Designing a minibinder against the Bacillaceae putative regulatory protein BCG9842_A0044

Target sequence: MNNNIHFVDIGFSNYVDAGKILTVNRPDSSPIKRSLQHAKEAGRFLDLTQGKKTRSIITQSSNTGLIFTASAVQTSTIMNRIRETEVKQSKRMAGKLIEKSVEVGNQ

Starting binder: ESEEERPAASIIKNLAAQLERQLRRRRRRGDDDDDDAAVFRRLAIIVMSYVLEIIRSISSPRARRYLLRLFRRRFGRIIASLLQ

Here is the predicted structure of the unmutated complex.
Amino acid sequence: MNNNIHFVDIGFSNYVDAGKILTVNRPDSSPIKRSLQHAKEAGRFLDLTQGKKTRSIITQSSNTGLIFTASAVQTSTIMNRIRETEVKQSKRMAGKLIEKSVEVGNQ
Amino acid sequence: ESEEERPAASIIKNLAAQLERQLRRRRRRGDDDDDDAAVFRRLAIIVMSYVLEIIRSISSPRARRYLLRLFRRRFGRIIASLLQ
């Protein structure tokens, strides 16, 4: 089973691997603010806003632990873009299933 | 192939530029704080590891070779900084 990587645009030609996204958060929640302070101190925070207002905080998994990324794109927009990659993946899976059914039928 | 290669190249270029900007800002301030240097070193290692994970996930061997060359070119100064 092929796991093709899909990317989500998070503004200013920055991308994140959709398969590594754990959460998309508003920056003003108290739990996320505390987590950001710790992430910054631990060297786990990336500011990709280019100086614009932070509108979302994206948490990502990695082999070295959690990465926190600030984006100027609203959480709803990022969630829509994530859903777009899921739709694309579902269409590819449906196409693979149709190919497999044709192969079985031709045996 | 361009669906994977172009966004991955953007990640490499943009994250390297972000790290270089932080490195230049620290040097301009003349900040020799060992804690700040340790934080930058950790971030750089985490970012490079993350980028290499992405490159490893690229399905095209030709695209992976190109992206690895790009990684070496763009992160070279950051790596040199860490070895000092």

All structures and outcomes here are computed predictions, with no binding measurements behind them.

(1) With the starting binder as the template, the first variant makes the swaps N14L and E53H. Binder N14 hydrogen-bonds to target N14 and the S13 backbone, while binder E53 forms a salt bridge with target K20 and hydrogen bonds with N63. The pair is predicted to be very harmful, and no reliable binding pose emerges. Leucine's side chain cannot hydrogen-bond and histidine lacks the negative charge, so either swap could be responsible.

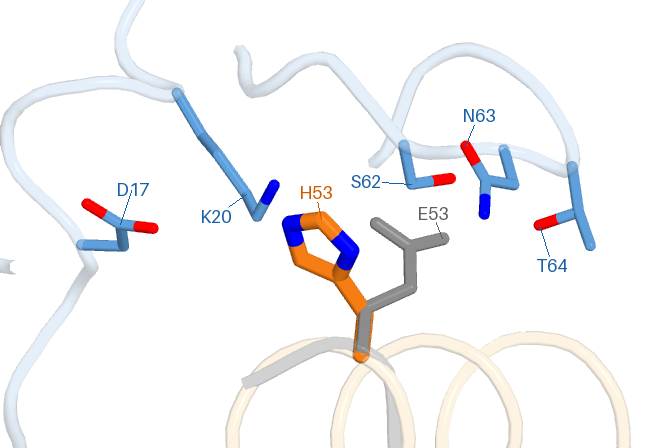
E53H on the template's pose, with the old side chain gray, the new one orange, and target residues, including K20 and N63, blue. Each close-up shows one of several predicted models, with close polar atoms joined by dashes; the text goes by what most predictions agree on, which may be fewer bonds.

(2) This variant combines E3Q and Y50Q. Binder E3 only grazes target F7 and K88, whereas Y50 lies against target K20, Q60 and I67 and hydrogen-bonds to Q60. The prediction is strongly harmful, with the binder's placement uncertain. Losing the broad aromatic ring seems the likelier cause.

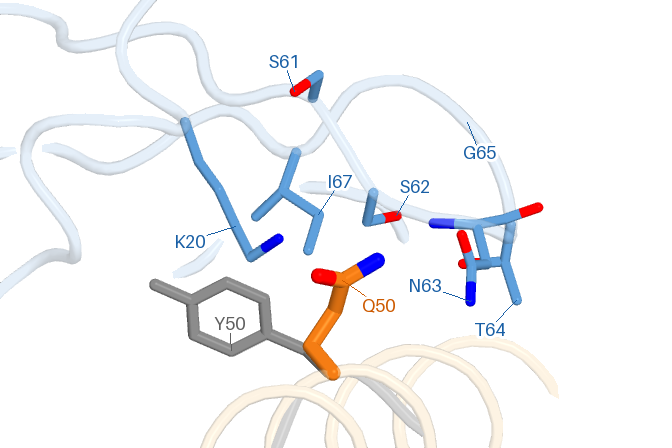
Y50Q on the template's pose, near target K20 and I67.

(3) S10H and L15I alter the first helix, where S10 touches target Y15 and L15 meets target L46 and L48. Together they are predicted to be very harmful. No convincing complex forms, perhaps because histidine crowds a small site or because isoleucine, branching close to the backbone, fits the target leucines poorly.

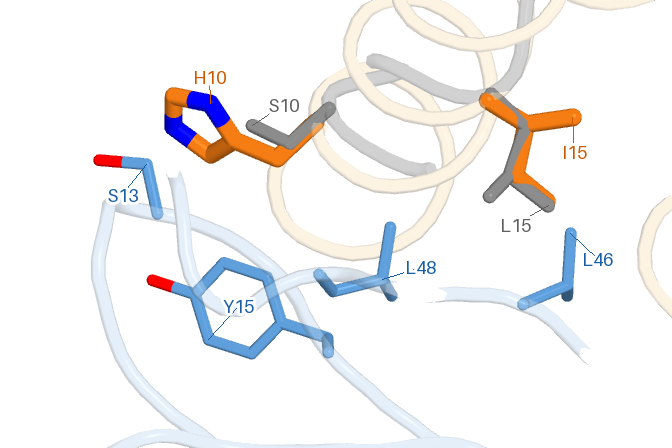
S10H and L15I on the template's pose, with target S13, Y15, L46 and L48.

(4) L43A and V47L alter the second helix. Both original residues contact target L46, and L43 also meets target G43. The variant is predicted to be severely harmful and has no dependable pose. Shrinking one side chain while enlarging its neighbor may spoil the fit, even though both stay nonpolar.

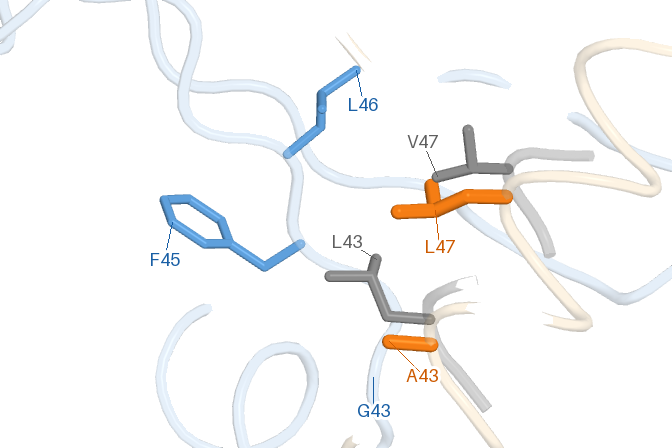
L43A and V47L beside target G43, F45 and L46.

(5) L43A now comes with P7Q, which replaces a proline resting on target F7 and Y15. Again the prediction is very harmful, with no clear placement. The swap shared with variant 4 suggests that alanine is too short to cover target G43 and L46.

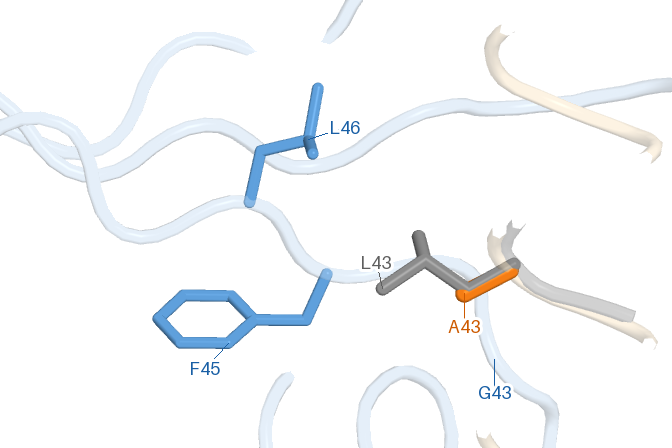
L43A on the template's pose, facing target G43, F45 and L46.

(6) Here L43A accompanies E3D, which shortens a residue at the fringe of target F7 and K88. This pair is also predicted to be highly harmful, leaving the pose unresolved. Since E3D keeps its charge and sits at the periphery, suspicion of L43A grows, although it is not tested alone.

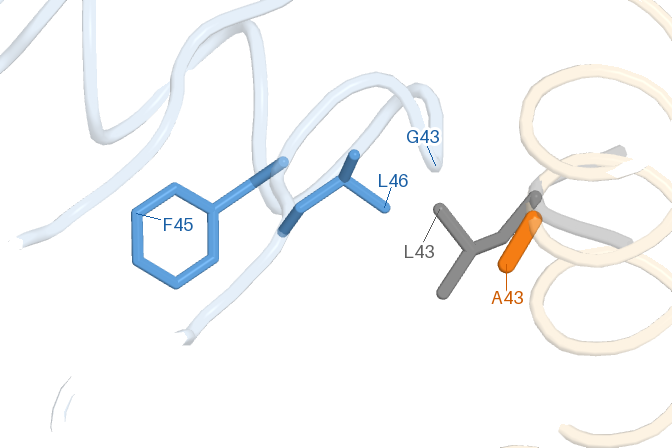
L43A next to target G43, F45 and L46.

(7) Y50A and E53D shorten the binder residues that cover target K20, Q60, S62, N63 and I67 between them. The change is predicted to be harmful. The binder adopts a different pose, in which A50 has no consistent partner and D53 forms a salt bridge with target K100. The longer side chains probably help hold the original arrangement.

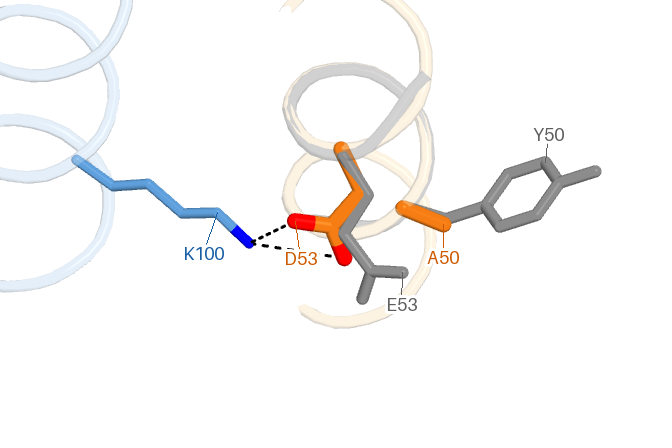
Y50A and E53D with target K100, the template overlaid on the variant's pose.

(8) A8L and V47L enlarge two binder residues: A8 brushes target F7, and V47 rests against target L46. Modelling finds this very harmful and gives no trustworthy pose. There may be too little room for leucine at one or both sites.

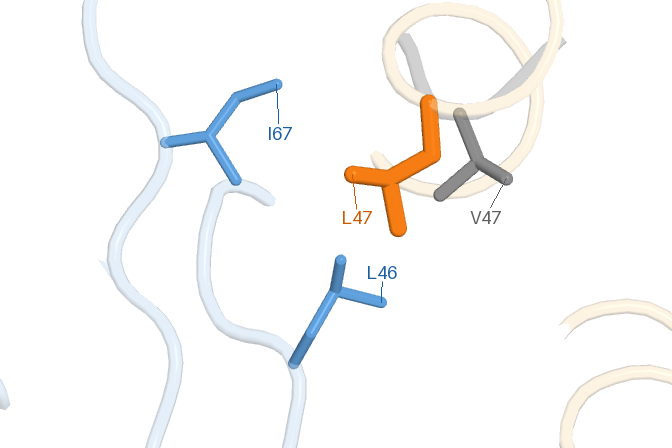
V47L on the template's pose, near target L46 and I67.

(9) V47L is next paired with E3P, at the position that skims target F7 and K88. The predicted effect is strongly harmful, again without a settled pose. V47L has now fared badly with three different partners, which suggests crowding near target L46.

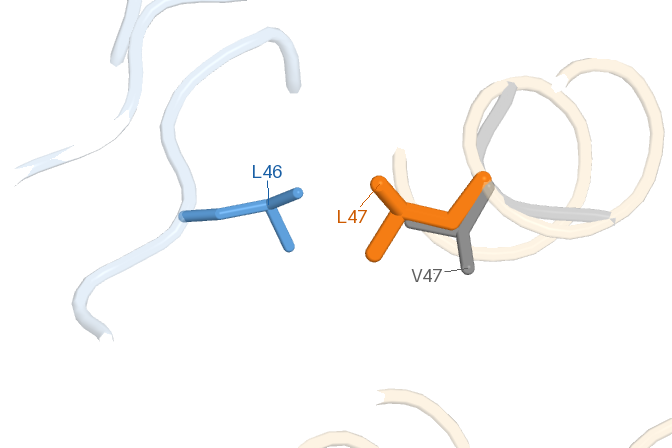
V47L on the template's pose, beside target L46.

(10) P7Q is combined with S57A. Binder P7 lies on target F7 and Y15, and S57 just reaches target I5. This variant is predicted to be helpful and becomes the template. Q7 keeps both aromatic contacts, and A57 remains marginal. Elsewhere, binder E4 gains a salt bridge with target R92 and S10 a hydrogen bond to the target S13 backbone, while I54 leaves target I5. A small adjustment of the first helix may explain the gain, though neither swap can be credited alone. The result also points further toward L43A as the problem in variant 5.

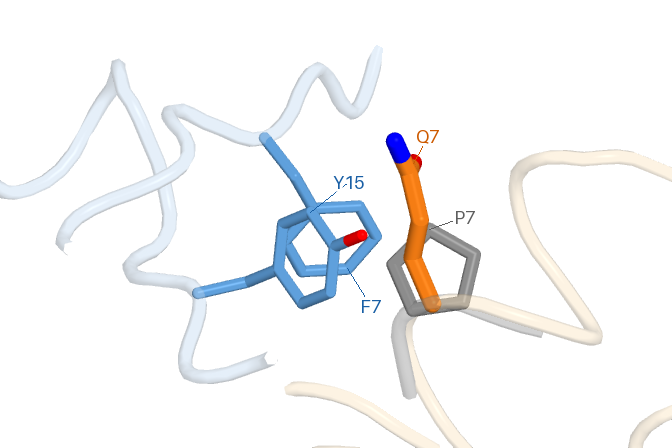
P7Q against target F7 and Y15.

(11) The swaps are E4V and I11F. Binder E4 touches target I5 and pairs with R92, while I11 sits against target F7 and Y15. The outcome is predicted to be harmful, so the template stays. F11 retains both aromatic partners, but V4 makes only glancing contacts, and binder S10 and Y50 lose hydrogen bonds to the target backbone. New packing elsewhere apparently fails to offset these polar losses.

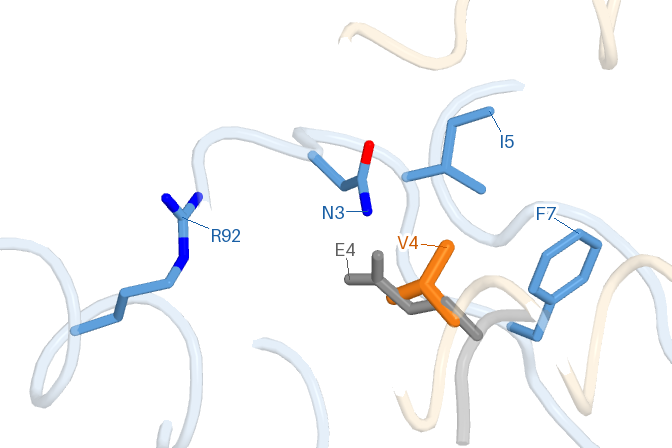
E4V near target N3, I5, F7 and R92.

(12) N14T and E53T put threonine in place of the binder residues bonding to target S13 and N14 and to target K20 and N63, respectively. The pair is predicted to be very harmful, with no reliable complex. Polarity alone seems insufficient: threonine has neither asparagine's amide nor glutamate's reach and charge.

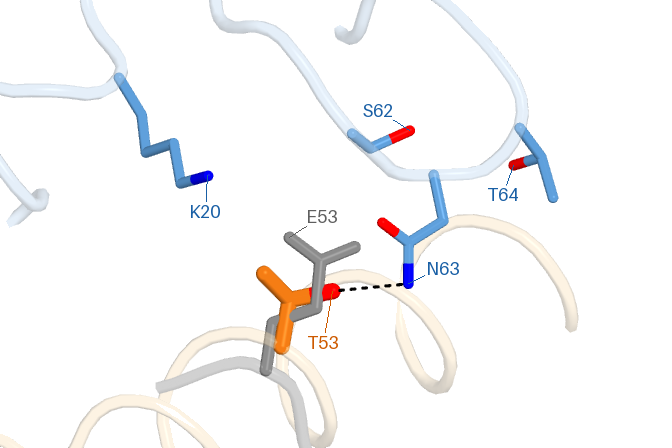
E53T near target K20, S62, N63 and T64.

(13) A8W and L15V change a light contact with target F7 and a fuller one with target L46 and L48. The prediction is severely harmful, and the binder finds no definite position. Tryptophan may be too bulky, or valine too short to reach the target leucines.

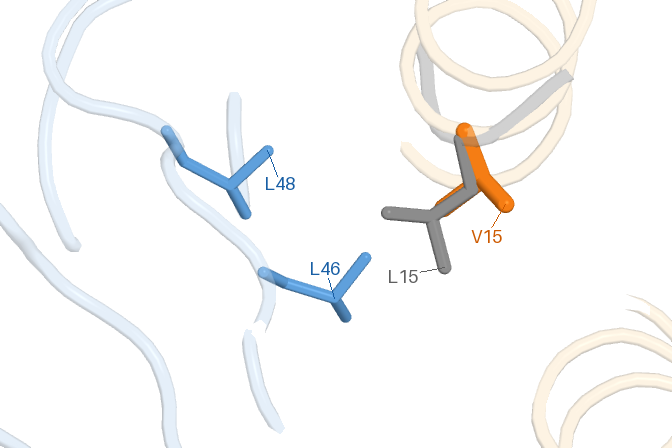
L15V on the template's pose, with target L46 and L48.

(14) L15Y and L43H replace two binder leucines that share target L46 and also touch target L48 and G43, respectively. Predicted to be helpful, both swaps enter the template. Each new residue keeps the old packing and adds a hydrogen bond: binder Y15 to the backbone of target Y15, and H43 to that of target G43. Binder I54 and A57 gain packing, while V47 leaves target L46 and R42 loses its bond to target A42. The rings probably suit this patch because they cover nonpolar surface while also satisfying nearby backbone groups.

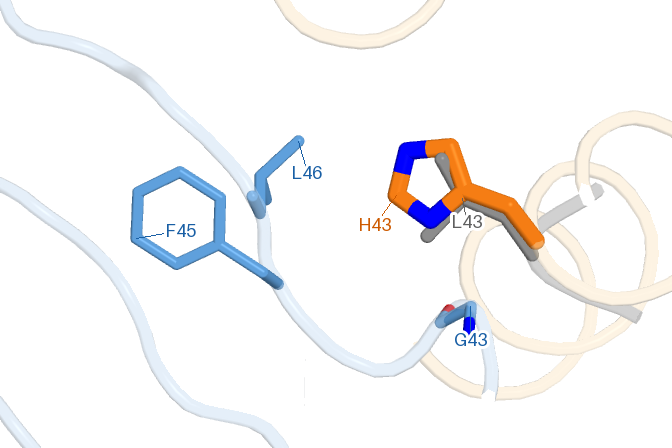
L43H beside target G43, F45 and L46.

(15) This variant carries E4L and I11W. In the present template, E4 contacts target I5 and F7, and I11 contacts target F7 and Y15. The combination is predicted to be very harmful and yields no credible pose. As in variant 11, a large ring at binder position 11 may fit poorly, but its effect cannot be separated from the loss of E4.

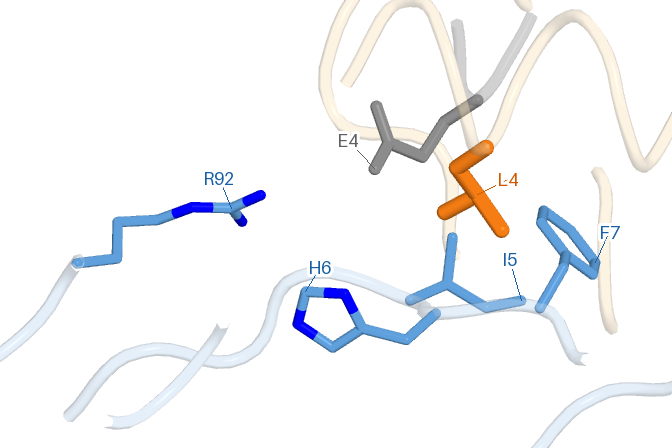
E4L on the template's pose, near target I5, F7 and R92.

(16) Q18V and S59P are tried together. Binder Q18 hydrogen-bonds to the backbone of target D47, and S59, in a loop, grazes target N4. The pair is predicted to be helpful and is carried into the template. V18 trades the hydrogen bond for packing against target L46, P59 only brushes target N3, and binder I54 loses contact with target I5. Extra nonpolar cover on target L46 may help, as may a stiffer loop.

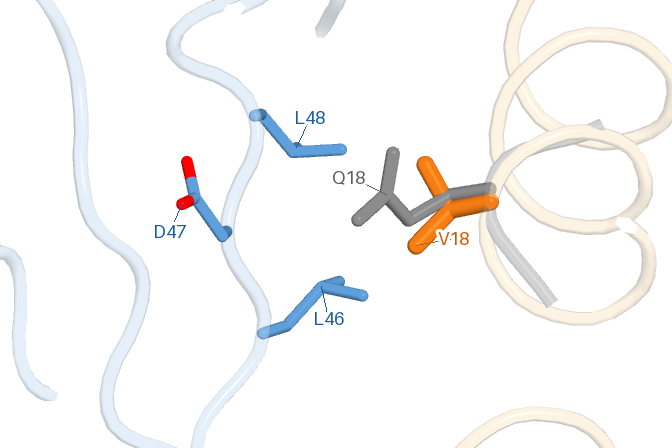
Q18V beside target L46, D47 and L48.

(17) Q7N and N14S shorten two polar binder residues. Q7 lies on target F7 and Y15, and binder N14 bonds to target N14 and the S13 backbone. The predicted result is highly harmful. N7 still meets both rings, but S14 keeps only the bond to target N14. Binder S10 also loses its bond to target S13, and H43 and Y50 shed some packing. Releasing that stretch of target backbone is a plausible cause.

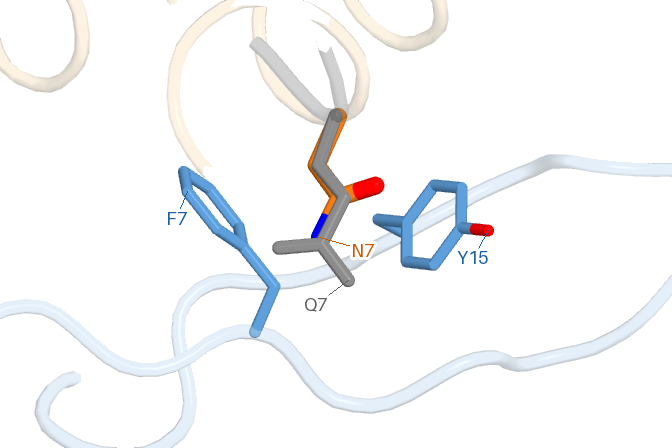
Q7N against target F7 and Y15.

(18) I46F and E53L change the second helix, where I46 nestles against target R44 and I67 and E53 engages target K20, S62 and N63. The variant is predicted to be very harmful, with no secure pose. Leucine cannot form the salt bridge, in keeping with the other poor results at position 53, though phenylalanine may also crowd its site.

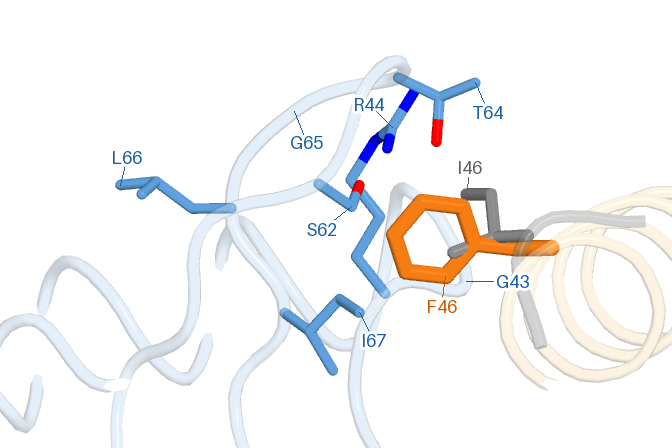
I46F among target residues including R44 and I67.

(19) E4D and P59I replace binder residues that touch target F7 and skim target N3, respectively. The prediction is strongly harmful, and the template is retained. D4 now contacts target I5, as does binder I54, and I59 lies along target N2, N3 and N4. These contacts do not explain so large a decline.

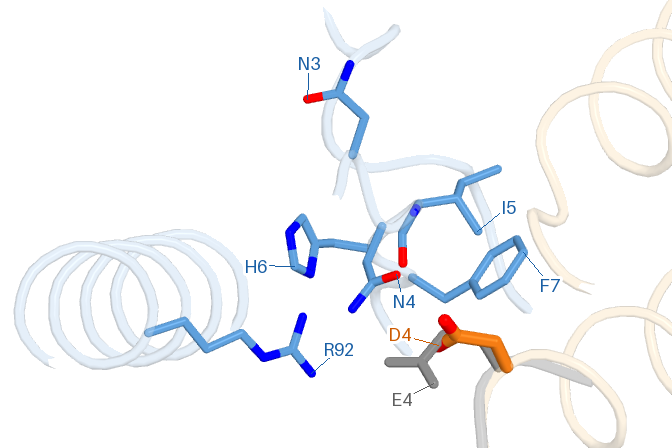
E4D near target I5, F7 and R92.

The best design is variant 16, which carries P7Q, L15Y, Q18V, L43H, S57A and S59P. It is predicted to be far better than the starting binder, and its interface is modelled with confidence.

Its sequence: ESEEERQAASIIKNYAAVLERQLRRRRRRGDDDDDDAAVFRRHAIIVMSYVLEIIRAIPSPRARRYLLRLFRRRFGRIIASLLQ

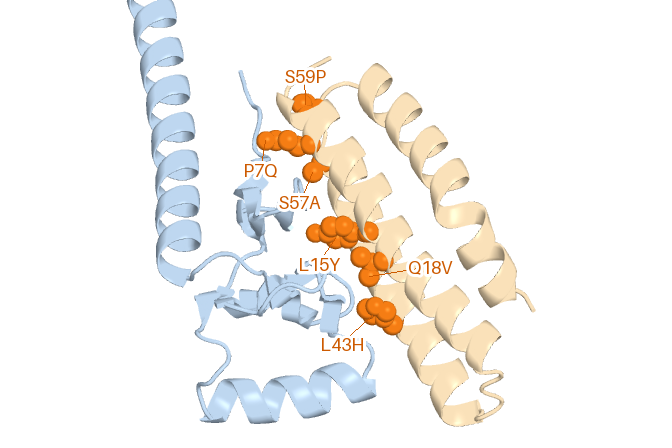
The whole final complex, with the target pale blue, the binder pale orange and side chains changed from the start as orange spheres.

The predictions favor a binder whose two contacting helices combine close packing with hydrogen bonds to the target backbone. Because swaps come in pairs, preferences at single positions remain inferences. Around target L46, the favored binder residues are rings that can hydrogen-bond, Y15 and H43, together with a compact nonpolar V18. Target F7 and Y15 are covered by binder Q7 and I11, with E4 beside F7, while binder S10 and N14 hold the target S13 backbone. On the second helix, aromatic Y50 and the long acidic E53 engage the patch around target K20, flanked by nonpolar binder residues I46, I54 and A57.

The predictions disfavor variants that replace binder E4, N14, Y50 or E53, cut position 43 to alanine, put isoleucine or valine at 15, or add bulk at 8, 10, 11, 46 or 47. They favor side chains that preserve the existing fit and, where the target backbone is within reach, add a hydrogen bond to it.